Engineer: The target is a ferritin-like domain-containing protein: MANDAMRELYVAELRDLYNAETQLTKALPKMAKAASNSELRQAFEEHLRQTSEQVSRLEQIFEMLEEKPTGKKCLGMEGLVKEGAETMKEDYEGSIMDAALIGAAQRVEHYEIAGYGTVREFAELLGEDEHVPLLEQTLEEEKETDEKLTQLAEQINVQAQEEAEGEEEGEGAEETPRRRASGNRSRRAA

The starting minibinder is: SKEEKEKIIFRLLRIMREAMVETFSAYMHAGSGADKKFYSDRLDAINEITNILEEMLEEVEAQ

Folding the sequences together gives this model.
């Protein structure tokens, strides 16, 4: 009776993750199209490959359980994907859009880290020894992606702020020659 | 037949997922704006087909 209830919860959470991964496979190409930074675009490409493999790992688990992976809509991921879509509709340019996309992507990763951490613990409790390594592999991939996005954010957010400051400086000031910021010469056109 | 339909739809969904990965990689590697547009349009089509397959699966599972 208690094991039946925990197994039902485990299966429900796995179905939630299956649907979430399906939503993410559709969102990642759209995010990549909106991104301008080449390392960020590459990170989205790599994560799409990982997400495809993560779906396959879930399918293996459902086969072992003799359960269907479908039947649940992940409302959490739906909300995160919608927020990402709204961000992409804004008129952010260049590195500002990249910074916004990283923020949206990191919320997705933390949602998945929480979800996979939860089901990994349930699998261990239920003695599902063959599921645990599959779930652990996905959890590690999500953590690695989050770390990569943090590293990119540190570079991209600084670049975005510098571009905004360069636009403001170009409107009002004669540039001195002490820097090699050669690309910002808009003071002539203004 | 319900089980057969479900197996076919899951197989097609897997094919679309793999096509998405390949097409996205091609988009990223494209050297021209025309090639990027071509692969971008294919990504949109793959998403549309995936949505249709998901709707079909829901209908079959509801029988």

How does it sit?

Analyst: Every structure and binding change here is computed, not measured. The binder's first helix lays Met20, Val21 and Phe24 over a helical target patch around Pro29 and Leu48. Its second helix offers polar groups to target Lys26 and Lys33, while binder Glu6, Phe10 and Glu61 reach the loop from Lys68 to Thr70.

Engineer: Is a candidate with Phe10 to Gln and Met28 to Lys, both in the first helix, an improvement?

Analyst: No, it's a large predicted step backward. Phe10 rests against target Pro69 and Thr70, which Gln only grazes. Lys28 forms a salt bridge with target Glu45 but gives up Met28's contact with Arg41. Lost nonpolar contact may outweigh the new charge pair.

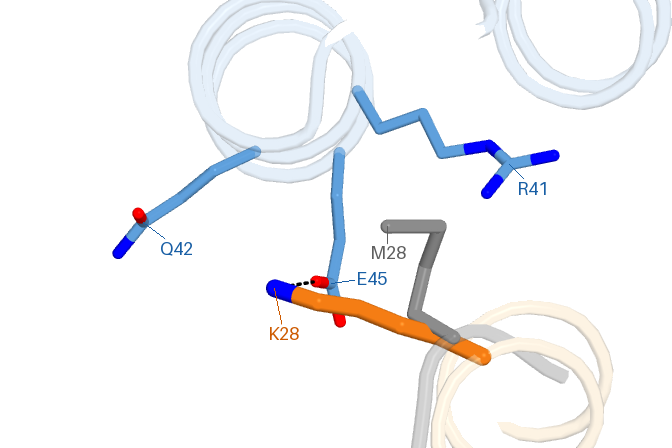
Met28 to Lys near target Arg41, Gln42 and Glu45, with the old side chain gray, the new orange and target residues blue. Only one of the repeated predictions is pictured each time, with dashes for its possible hydrogen bonds; the text follows the consensus of the predictions, so the two can differ.

Engineer: Do Val21 to Leu and Phe24 to Tyr together represent an improvement?

Analyst: No, the prediction is a severe regression. Leu21 keeps target Leu48 but trades Arg49 for Ser52. Tyr24 loses Phe24's contacts with target Ala32 and Phe44. The patch may not accommodate the added bulk or the hydroxyl.

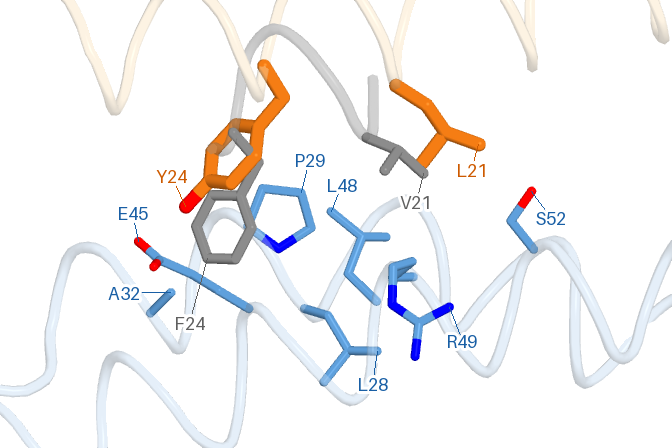
Val21 to Leu and Phe24 to Tyr, around target Pro29, Leu48 and Ser52.

Engineer: What's the likely effect of Val21 to Glu with Phe24 to Gly?

Analyst: Likely a large loss in binding. The binder has no reliably predicted placement, so there are no new contacts to read. Removing the ring and putting a charge by target Leu48 plausibly dismantles the hydrophobic center, and glycine also tends to destabilize helices.

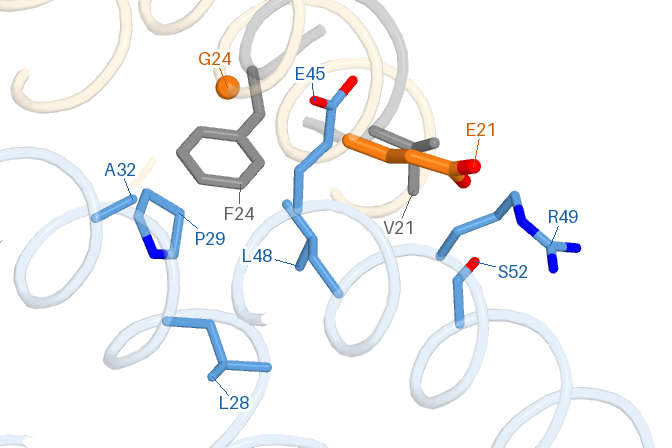
Val21 to Glu and Phe24 to Gly, with target Pro29, Leu48 and Arg49.

Engineer: Is binding preserved, improved or reduced following Glu6 to Asp, early in the first helix, with Phe24 to Tyr?

Analyst: Sharply reduced, in the prediction. Asp6 retains the salt bridge to target Lys68, while Tyr24 again misses target Phe44. Tyrosine appears in two poor candidates, which casts suspicion on it without isolating it.

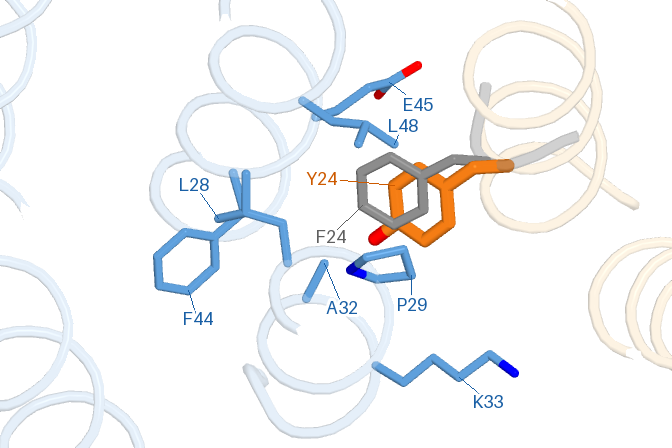
Phe24 to Tyr among target Pro29, Ala32, Phe44 and Leu48.

Engineer: Would Glu6 to Asn alone outcompete the running best, still the starting design?

Analyst: Plausibly not; they look evenly matched in the prediction. Asn6 gives up the salt bridge to target Lys68 and finds no lasting partner. That peripheral pair seems dispensable, which strengthens the case against Tyr24.

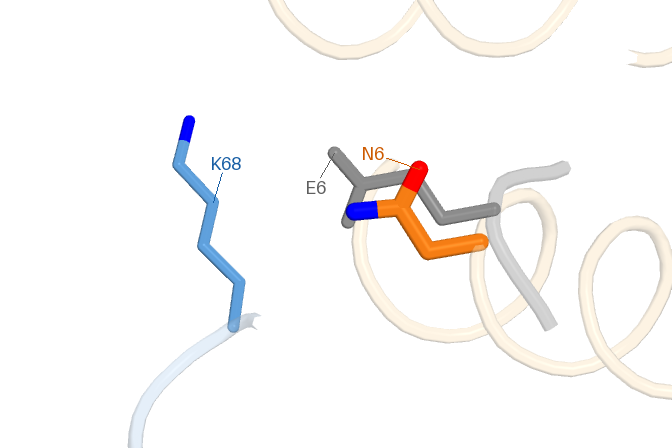
Glu6 to Asn beside target Lys68.

Engineer: Is Met20 to Arg, in the middle of the first helix, an improvement?

Analyst: Yes, a predicted improvement, and it becomes the running best. Arg20 keeps methionine's contacts with target Pro29 and Leu48 and adds Thr25. Its long hydrocarbon stem can probably cover the patch while the charged tip stays solvated.

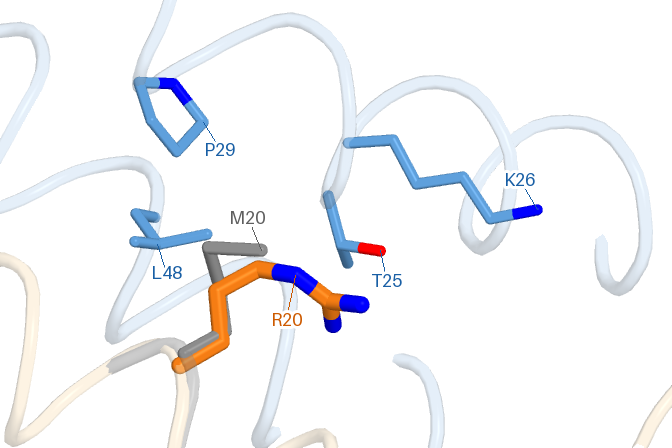
Met20 to Arg, with target Thr25, Pro29 and Leu48.

Engineer: Does Asn51 to Asp, in the second helix, improve on that?

Analyst: No; predicted binding is neither better nor worse, so Asn stays. A hydrogen bond to target Lys26 becomes a salt bridge. Binder Glu54 already pairs with that lysine, so another negative charge may add little.

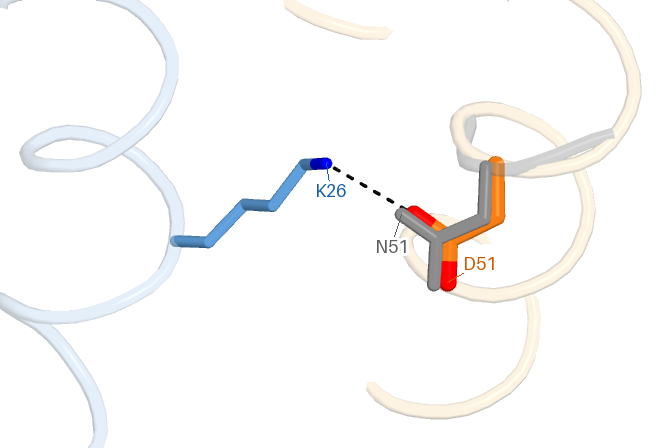
Asn51 to Asp beside target Lys26.

Engineer: What's the likely effect of Leu57 to Phe, farther along that helix?

Analyst: Likely a loss in binding, so Leu stays. Leucine only brushes target Thr70, whereas the ring lies against it. That added contact doesn't explain the decline.

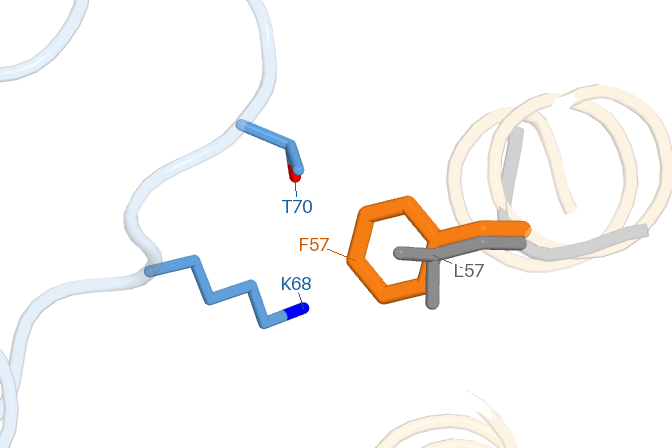
Leu57 to Phe near target Lys68 and Thr70.

Engineer: How does binding fare following Phe24 to Trp with Tyr27 to Gln, a turn along the first helix?

Analyst: It's predicted to be greatly reduced. Trp24 reaches target Lys33 but leaves Pro29, and Gln27 hardly meets the Lys33 that tyrosine leans against. Binder Arg20 also loses target Thr25. An oversized ring at 24, a missing ring at 27, or both could be responsible.

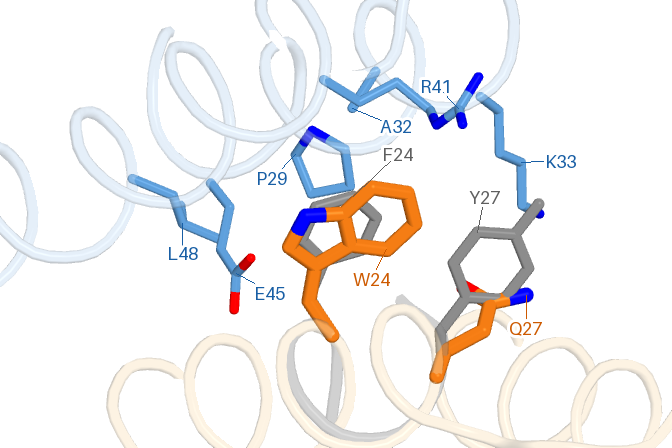
Phe24 to Trp and Tyr27 to Gln, around target Pro29, Ala32 and Lys33.

Engineer: Would Arg20 to Gln with Glu61 to Leu, near the binder's C-terminus, outcompete the running best?

Analyst: No, it's expected to lose. Gln20 hydrogen-bonds to the backbone of target Thr25 and keeps Leu48, but loses Pro29. Leu61 exchanges a hydrogen bond to target Thr70 for contact with Lys68, and binder Phe10 slips off Thr70. Either substitution could carry the cost.

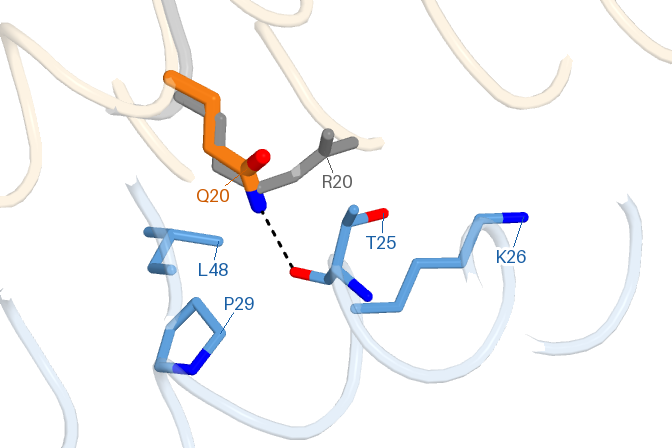
Arg20 to Gln, with target Thr25, Pro29 and Leu48.

Engineer: Is Phe24 to Met with His29 to Arg, both in the first helix, an improvement?

Analyst: Yes, a predicted improvement, and both join Arg20 in the running best. Met24 retains the ring's contacts with target Pro29, Ala32, Glu45 and Leu48. His29 only skims target Glu45, and Arg29 has no persistent partner. Binder Met28 picks up target Gln42, and binder Leu43 and Asp44 regain Pro29 and Lys33, although binder Ser25 loses its hydrogen bond to Glu45. Flexible methionine may let the helices settle better, but Arg29's share can't be separated.

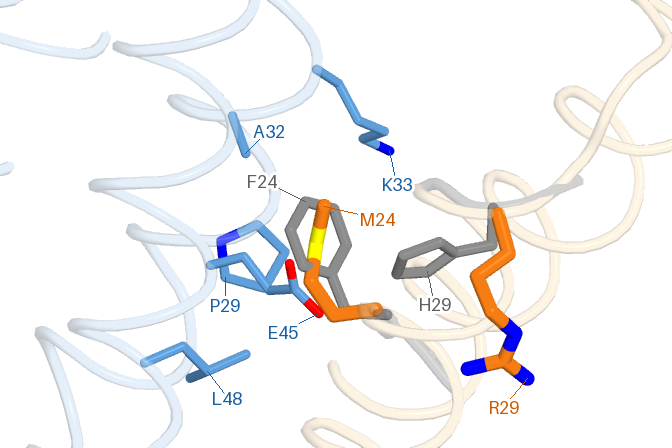
Phe24 to Met and His29 to Arg, with target Pro29, Ala32, Glu45 and Leu48.

Engineer: Does Arg17 to Glu in the first helix, with Leu43 to Ile in the second, represent an improvement?

Analyst: No, a predicted regression. Arg17 lies against target Val55 and pairs with Glu59; Glu17 gives up both and hydrogen-bonds to Thr25 and Ser52 instead. Ile43 touches target Pro29 as leucine does, so the charge reversal seems the likelier cause.

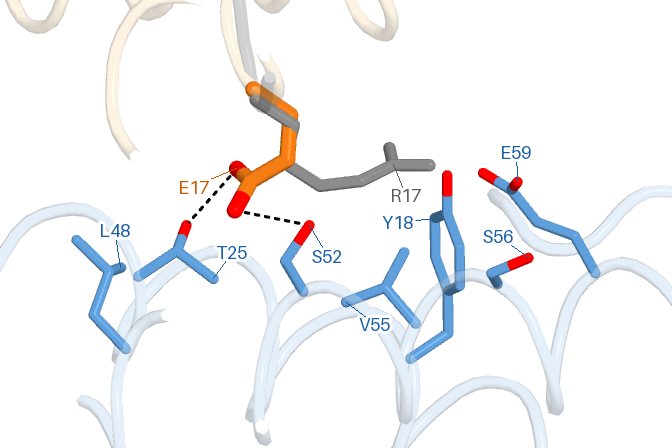
Arg17 to Glu among target Thr25, Ser52, Val55 and Glu59.

Engineer: What's the likely effect of Leu43 to Val alone?

Analyst: Likely no real change in binding, so Leu stays. Valine still reaches target Pro29, though binder Met24 loses target Ala32 and Glu45. Tolerance of a smaller, branched residue here points further toward Glu17 as the previous candidate's problem.

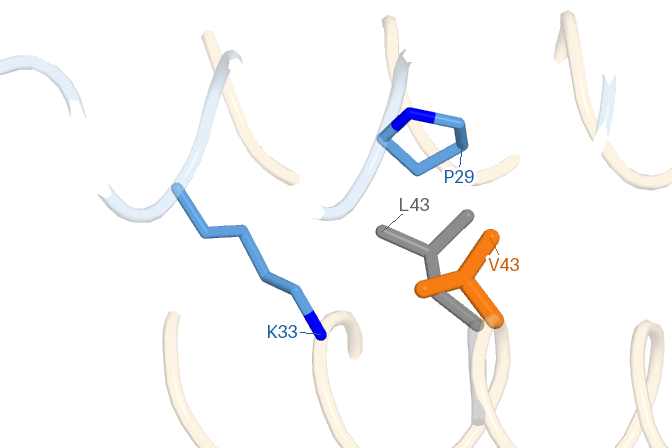
Leu43 to Val near target Pro29 and Lys33.

Engineer: Is binding preserved, improved or reduced following Arg14 to Ser, in the first helix?

Analyst: Preserved, by prediction, and Arg stays. Serine drops the salt bridge to target Glu59 and makes no consistent contact. Binder Arg17 also pairs with Glu59, which may make Arg14 redundant.

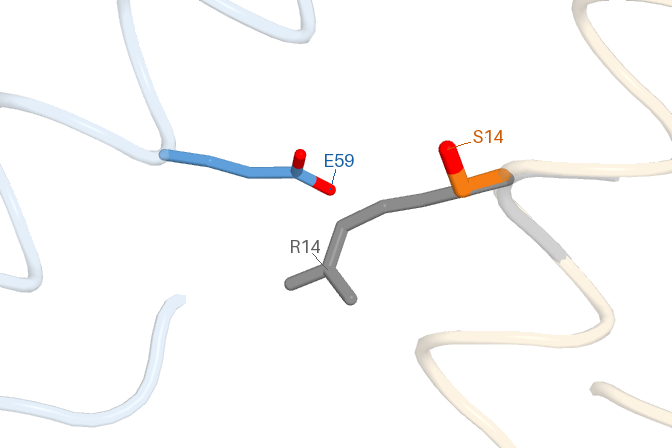
Arg14 to Ser beside target Glu59.

Engineer: Would Glu54 to His with Glu61 to Ile, both in the second helix, outcompete the running best?

Analyst: No, it's predicted to fall behind. His54 touches target Thr22 in place of the salt bridge to Lys26. Ile61 meets target Lys68 but cannot make glutamate's hydrogen bond to Thr70. Nonpolar contact seems a poor exchange for these polar links, though neither substitution is isolated.

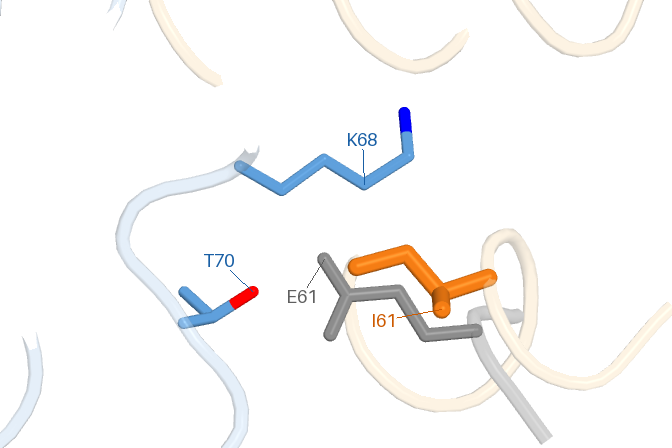
Glu61 to Ile near target Lys68 and Thr70.

Engineer: Which design comes out best overall?

Analyst: The one carrying Met20 to Arg, Phe24 to Met and His29 to Arg, predicted to bind far better than the start, with a confidently modelled interface: SKEEKEKIIFRLLRIMREARVETMSAYMRAGSGADKKFYSDRLDAINEITNILEEMLEEVEAQ

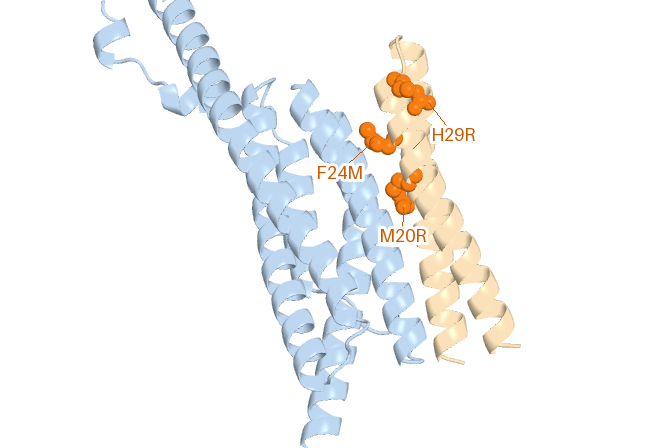
The final complex, target pale blue and binder pale orange, with side chains that differ from the start as orange spheres.

Engineer: What does this target want from a binder?

Analyst: The predictions favor covering target Pro29 and Leu48 with long, flexible side chains, Arg at binder position 20 and Met at 24, beside a compact Val21 and a nonpolar residue at 43. Around that center, they favor keeping binder Phe10 against the target loop, Tyr27 against Lys33, Met28 near Arg41 and Glu45, and Arg17 facing Glu59. On the second helix, they favor Glu54 paired with target Lys26 and Glu61 with Thr70. Much of this rests on paired substitutions, so individual credit is uncertain.

Binder positions 6, 14 and 51 look more forgiving. The predictions disfavor Phe at 57 and, in the combinations tried, Tyr, Trp or Gly at 24, acids at 17 or 21, and hydrophobic residues at 61.